Substitutions in a minibinder against archaeal MazF

The target is MazF, the transcriptional modulator of MazE/toxin, from Archaea: MQKTSSNFREGDVVVLELPFTDLIGKKLRPVLVLSSEKLNKISRDLIVAKISSSKQLEDFEVELKPEDLEEGKLKKISYIHCHSIFTVEKNLVLKKVGRVKDRKLSEVKSIIKAIFNLG

The starting binder is: GLLNLAGAGDVGDLPAVTLKEFRAFIKKMQKLYKEMKADPKNAEKIIEKYAKEIAKYPSEYLRRLFYEVAKIFMMLLEFPDLFQ

Computed backbone of the complex, before any changes:
Amino acid sequence: MQKTSSNFREGDVVVLELPFTDLIGKKLRPVLVLSSEKLNKISRDLIVAKISSSKQLEDFEVELKPEDLEEGKLKKISYIHCHSIFTVEKNLVLKKVGRVKDRKLSEVKSIIKAIFNLG
Amino acid sequence: GLLNLAGAGDVGDLPAVTLKEFRAFIKKMQKLYKEMKADPKNAEKIIEKYAKEIAKYPSEYLRRLFYEVAKIFMMLLEFPDLFQ
Repeated sequence: MQKTSSNFREGDVVVLELPFTDLIGKKLRPVLVLSSEKLNKISRDLIVAKISSSKQLEDFEVELKPEDLEEGKLKKISYIHCHSIFTVEKNLVLKKVGRVKDRKLSEVKSIIKAIFNLG
Repeated sequence: GLLNLAGAGDVGDLPAVTLKEFRAFIKKMQKLYKEMKADPKNAEKIIEKYAKEIAKYPSEYLRRLFYEVAKIFMMLLEFPDLFQ
């Protein structure tokens, strides 16, 4: 299986292979790529938002349904945690598993901008 | 740069944070960004000032999130179109 190239686009849904945190193995975490393709081409890092199957902070989370995906499949409704944004090295990306529709990406970006008053 | 030494990834789960605590944290982050935009040459010193306040927070999640978001704010100063 070929690893995903370094050509990530905003809206990609990727799985991170995080460092070992216990005795059982590596941690896999889905995230939404927020950083633009232009920045991704020159940066070692991606800017991402956490995706999980559970709500944690109701006002700051956006529902992700199967119909919100342009590419890939979703087993169950998930939540994009617009408050849980972070950077990650591109080399921790195990694979691309999907891509959200432009409408969903715009919704997420708008909420992040509103949360932090980014203008 | 200066923020490369902070946690560089997933900030973990967050069950111990109330909505009230999180809203107060967000207001502080909004103030941080406003100050950084007004004086970008001193952005790292401004982050350090706010880090002293955030270090007093009992929530490990918020302390870690502060550094991740502050790093993104630094990137926004350099790349204003990041979310446009």

All complex structures here are predicted, and every effect on binding is judged from their computed interface scores rather than measured.

1. Combining p.Glu68Gln and p.Ile72Leu in binder helix 3 is inferior by the score to the start, which remains the template. Gln68 keeps the contact with target Phe86 and the hydrogen bond to the Thr87 backbone. Leu72 still meets target Ile47 and Ile85 but loses Phe86, so isoleucine's branching may fit this hydrophobic patch better.

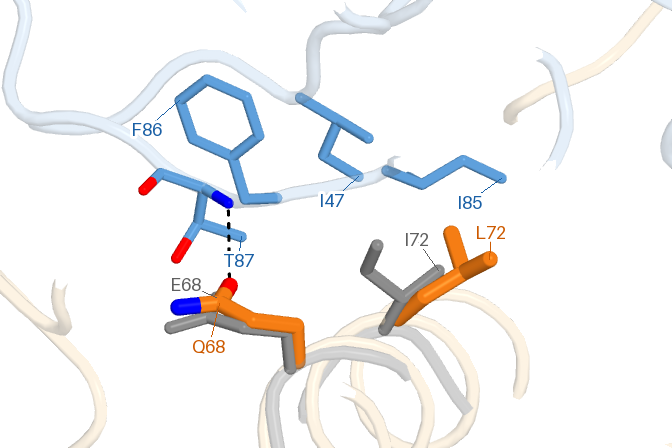
Substitutions p.Glu68Gln and p.Ile72Leu, old side chains gray and new ones orange, with target Ile47, Ile85, Phe86 and Thr87 in blue. The close-ups each come from a single predicted structure, whose polar contacts are dashed; the description keeps to bonds found in a majority of the models.

2. With p.Phe79Asp and p.Phe83Tyr in the binder's C-terminal loop, the variant is far inferior. Template Phe79 lies against target Leu39 and Ile42, and Phe83 against target Leu34 and Leu118. The variant cannot be placed reliably; charge or added polarity may suit these nonpolar surfaces poorly.

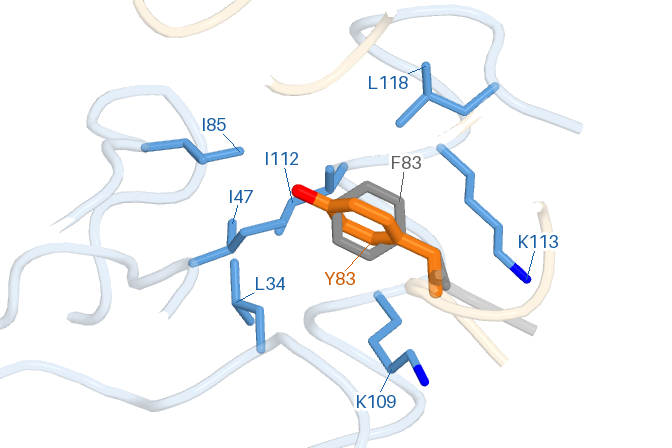
Substitution p.Phe83Tyr near target Leu34, Lys113 and Leu118.

3. The pair p.Phe79Leu and p.Gln84Ile also scores as far inferior. Leucine offers target Leu39 and Ile42 less surface than a ring, while template Gln84 only grazes target Lys109. The new pose is uncertain, and neither substitution can be blamed alone.

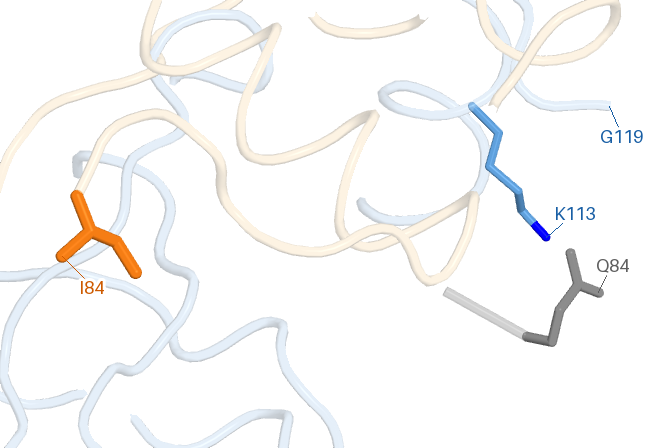
Substitution p.Gln84Ile, overlaid on the template's pose, with target Lys113 and Gly119.

4. Making p.Glu68Thr with p.Ile72Leu gives a far inferior variant, without a dependable pose. It differs from variant 1 only at binder position 68, so threonine accounts for the further drop, perhaps because β-branching is awkward in the helix facing target Phe86.

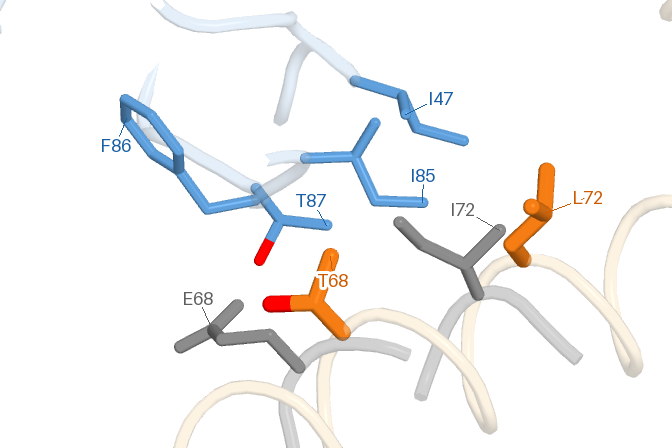
Substitutions p.Glu68Thr and p.Ile72Leu beside target Ile47, Ile85, Phe86 and Thr87.

5. Together, p.Asp13Leu and p.Glu68Phe are far inferior by the score. The new contacts are uncertain, but these hydrophobic side chains cannot reproduce Asp13's salt bridge to target Lys50 or Glu68's hydrogen bond to target Thr87.

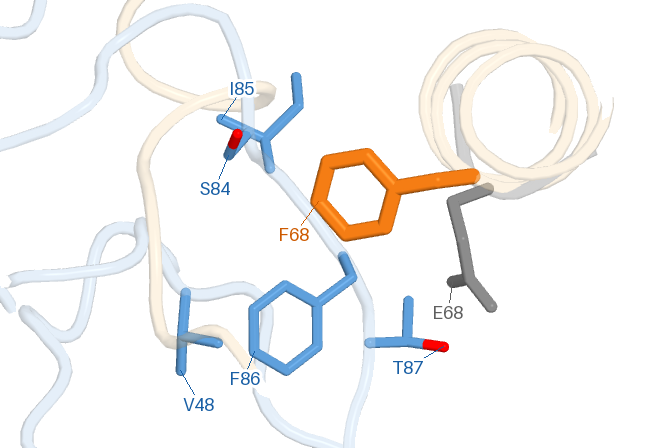
Substitution p.Glu68Phe, overlaid on the template's pose, with target Ile85, Phe86 and Thr87.

6. The loop substitution p.Leu14Val is comparable to the template and is not kept. Valine retains target Gln56 but loses Leu57, and binder Asp10 gives up its salt bridge to target Arg29. Both lost contacts appear dispensable here.

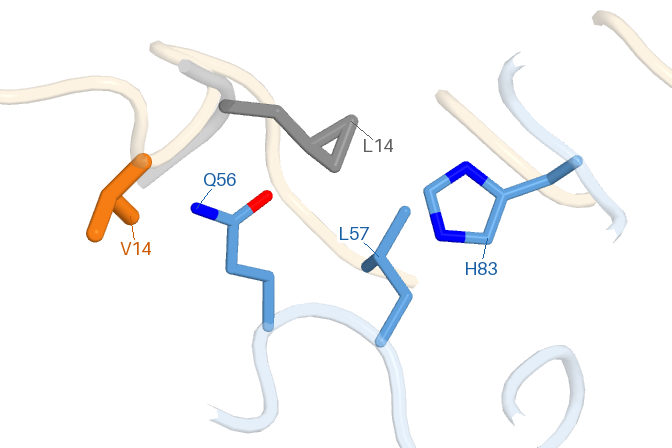
Substitution p.Leu14Val near target Gln56, Leu57 and His83.

7. In helix 3, p.Lys71Tyr is far inferior. Lysine forms a salt bridge with target Asp45 and a hydrogen bond with Thr87; tyrosine merely rests against Thr87, and the binder shifts. Aromatic packing seems a poor exchange for those polar interactions.

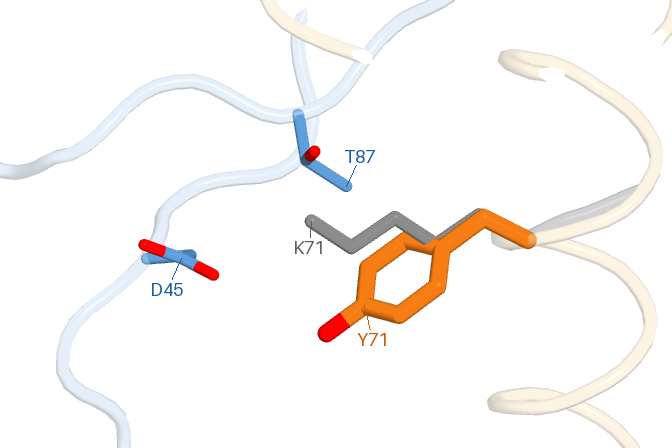
Substitution p.Lys71Tyr with target Asp45 and Thr87.

8. The variant carrying p.Arg23Gln and p.Glu68Asp is inferior by the score. In helix 1, Gln23 loses arginine's salt bridge to target Asp59 and finds no stable partner. The shorter Asp68 still touches target Phe86 but no longer bonds to the Thr87 backbone. Either loss could contribute.

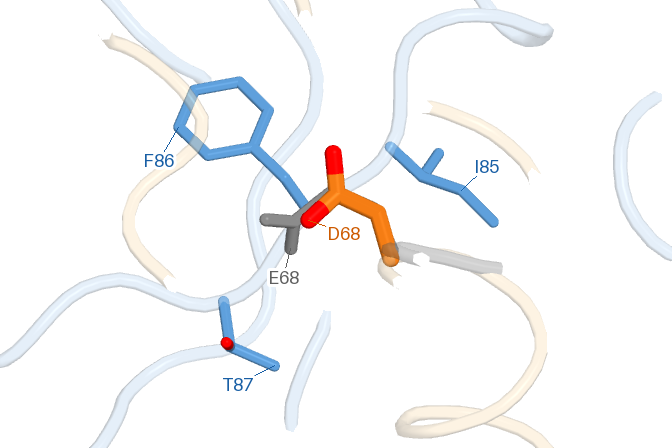
Substitution p.Glu68Asp beside target Ile85, Phe86 and Thr87.

9. On its own, p.Gln30Phe in helix 1 is far inferior. Gln30 lies against target Phe116 and Asn117 and hydrogen-bonds to the Ile115 backbone. No trustworthy pose emerges with phenylalanine, which cannot make that bond and may be too bulky.

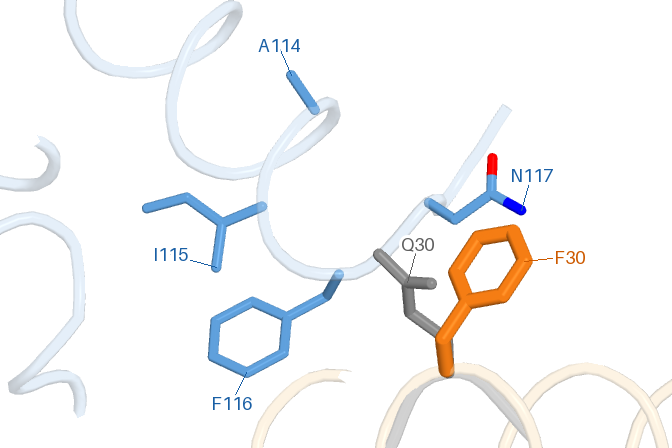
Substitution p.Gln30Phe, overlaid on the template's pose, with target Ile115, Phe116 and Asn117.

10. The helix 3 substitution p.Leu65Gln is superior by the score and enters the template. Leucine only brushes target His83, Ser84 and Ile85, whereas glutamine hydrogen-bonds to the backbone of His83 and Ile85. Its amide probably satisfies main-chain groups that a hydrocarbon cannot.

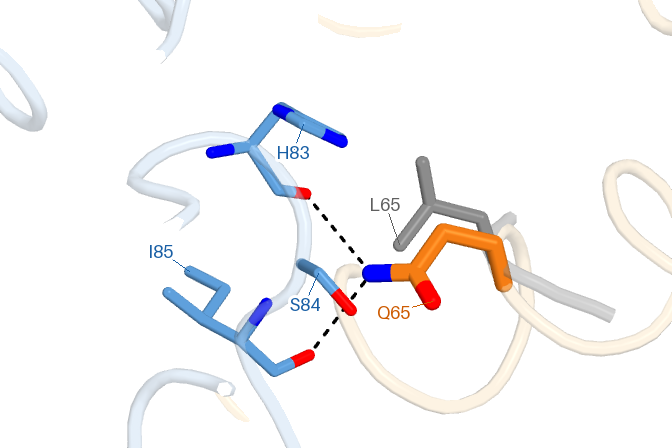
Substitution p.Leu65Gln with target His83, Ser84 and Ile85.

11. Adding p.Leu2Ile, p.Arg23Gln and p.Phe83Val gives a far inferior variant whose placement is unreliable. In the template, Leu2 touches target Lys73, Arg23 pairs with target Asp59, and Phe83 sits among target Leu34, Ile112, Lys113 and Leu118. Losing the charge and the ring plausibly hurts, though the effects cannot be separated.

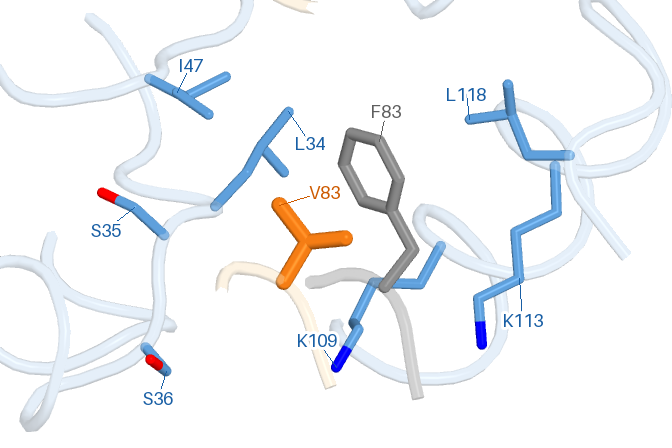
Substitution p.Phe83Val near target Leu34, Lys113 and Leu118.

12. Next, p.Ile72Arg proves far inferior. Ile72 fits against target Ile47, Ile85 and Phe86. The prediction settles on no clear pose for arginine, whose long, charged side chain is probably costly to bury there.

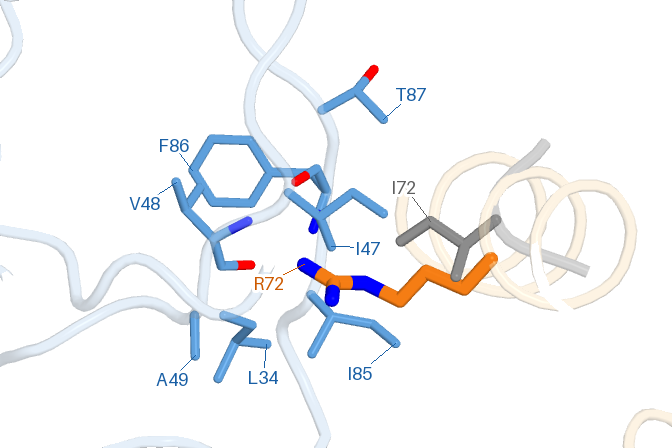
Substitution p.Ile72Arg, overlaid on the template's pose, with target Ile47, Ile85 and Phe86.

13. The combination of p.Glu68Asn and p.Leu82His is superior, and both are carried forward. Asn68 keeps target Phe86 without the Thr87 backbone bond, so that bond is evidently not essential. His82 adds target Leu39 to leucine's contacts with Ser35 and Ile47. The pose also shifts, bringing binder Asp10 against target Leu18 and bonding the binder's Gly12 backbone to target Lys50. Neither substitution can be credited alone.

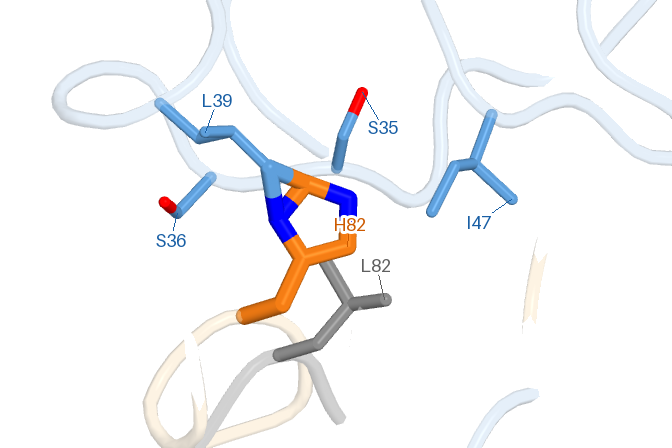
Substitution p.Leu82His with target Ser35, Ser36, Leu39 and Ile47.

14. In helix 1, p.Ile26Ala is superior by the score and joins the template. Alanine keeps target Ile115 and loses Phe116, while binder Leu19, Phe22 and Arg23 gain contacts with target Asp59, Ile115 and Phe60, respectively. The smaller side chain may let the helix settle closer.

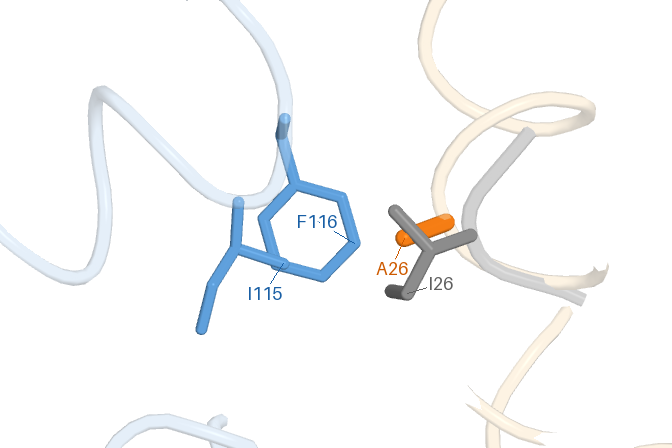
Substitution p.Ile26Ala beside target Ile115 and Phe116.

15. With p.Leu76Ile, p.Phe79Tyr and p.His82Gln, the variant is superior and becomes the template. Ile76 largely withdraws from target Leu118, and Tyr79 preserves the ring's contacts with target Leu39 and Ile42. Where His82 by now touches only target Leu39, Gln82 also hydrogen-bonds to the side chain and backbone of target Ser36 and, through its own backbone, to target Lys109. These bonds may explain the gain, although no variant isolates them.

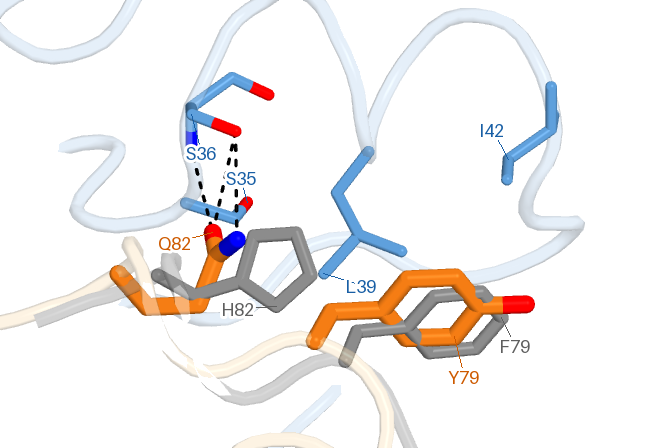
Substitutions p.Phe79Tyr and p.His82Gln with target Ser35, Ser36, Leu39 and Ile42.

16. Pairing p.Phe73Ala with p.Met75Trp in helix 3 is far inferior and leaves the pose in doubt. Alanine removes the ring that meets target Phe116 and Leu118, while tryptophan may crowd target Ile47, where flexible methionine fits.

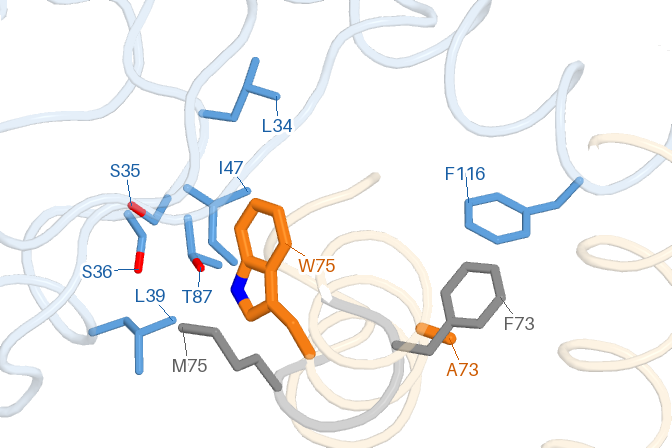
Substitutions p.Phe73Ala and p.Met75Trp near target Leu39, Ile47 and Phe116.

17. The single substitution p.Phe83Trp is far inferior by the score. Tryptophan keeps target Lys109, Ile112 and Lys113 but loses Leu34, Leu118 and the backbone hydrogen bond to Lys113. The binder shifts and, despite some new packing, its Gly12 and Tyr61 lose their bonds to target Lys50 and His83, respectively. The indole appears too large for this site.

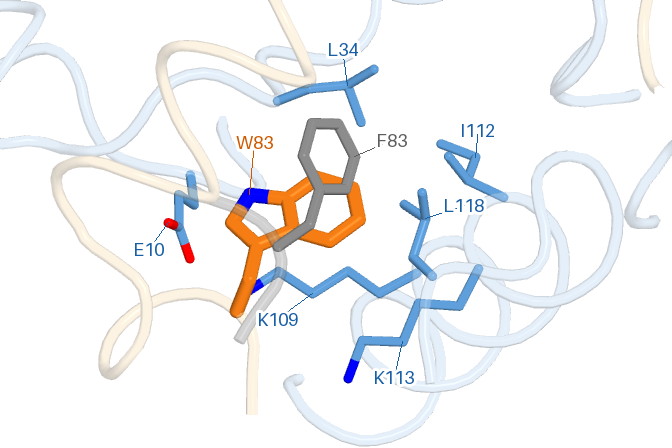
Substitution p.Phe83Trp among target Leu34, Lys109, Ile112, Lys113 and Leu118.

18. The variant with p.Lys71Leu is inferior to the template. Leucine removes a like charge near target Arg44, but also the salt bridge to Asp45 and the hydrogen bond to Thr87, and binder Gln82 loses its bonds to the target's Ser36 backbone and Lys109. As with tyrosine, lysine's polar interactions seem worth more than any repulsion relieved.

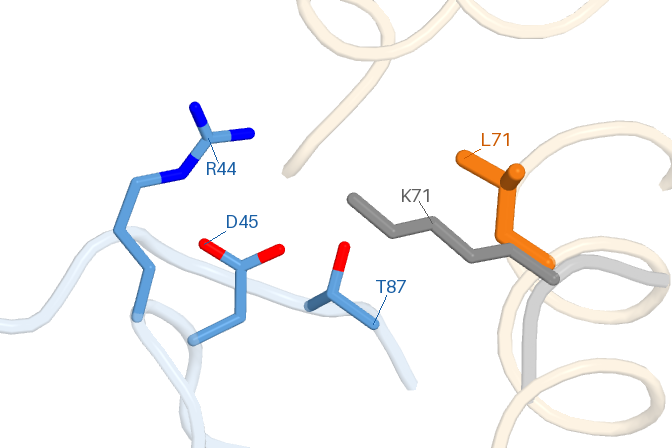
Substitution p.Lys71Leu with target Arg44, Asp45 and Thr87.

The best design is variant 15, far superior to the start by the score and with a confidently predicted interface. It carries p.Ile26Ala, p.Leu65Gln, p.Glu68Asn, p.Leu76Ile, p.Phe79Tyr and p.Leu82Gln.

Its sequence is: GLLNLAGAGDVGDLPAVTLKEFRAFAKKMQKLYKEMKADPKNAEKIIEKYAKEIAKYPSEYLRRQFYNVAKIFMMILEYPDQFQ

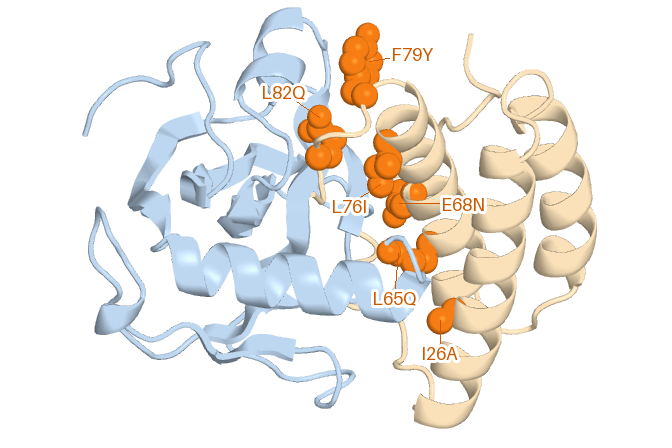
The final complex, with the target pale blue, the binder pale orange and side chains that differ from the start as orange spheres.

The predictions favor closely fitted hydrophobic side chains on MazF's nonpolar patches: binder Ile72 on target Ile47, Ile85 and Phe86; binder Phe73 on target Phe116 and Leu118; an aromatic ring at binder position 79 on target Leu39 and Ile42; and binder Phe83 against target Leu34 and Leu118. A small residue at binder position 26 is preferred, with binder Phe22 reaching target Leu57, Phe60 and Ile115.

Around these patches, they favor glutamines at binder positions 30, 65 and probably 82 to bond with the target's backbone, and positive charges at 71 and perhaps 23 to pair with target Asp45 and Asp59. They disfavor arginine at binder position 72, tryptophan at 83, and hydrophobic or aromatic replacements for binder Gln30 and Lys71.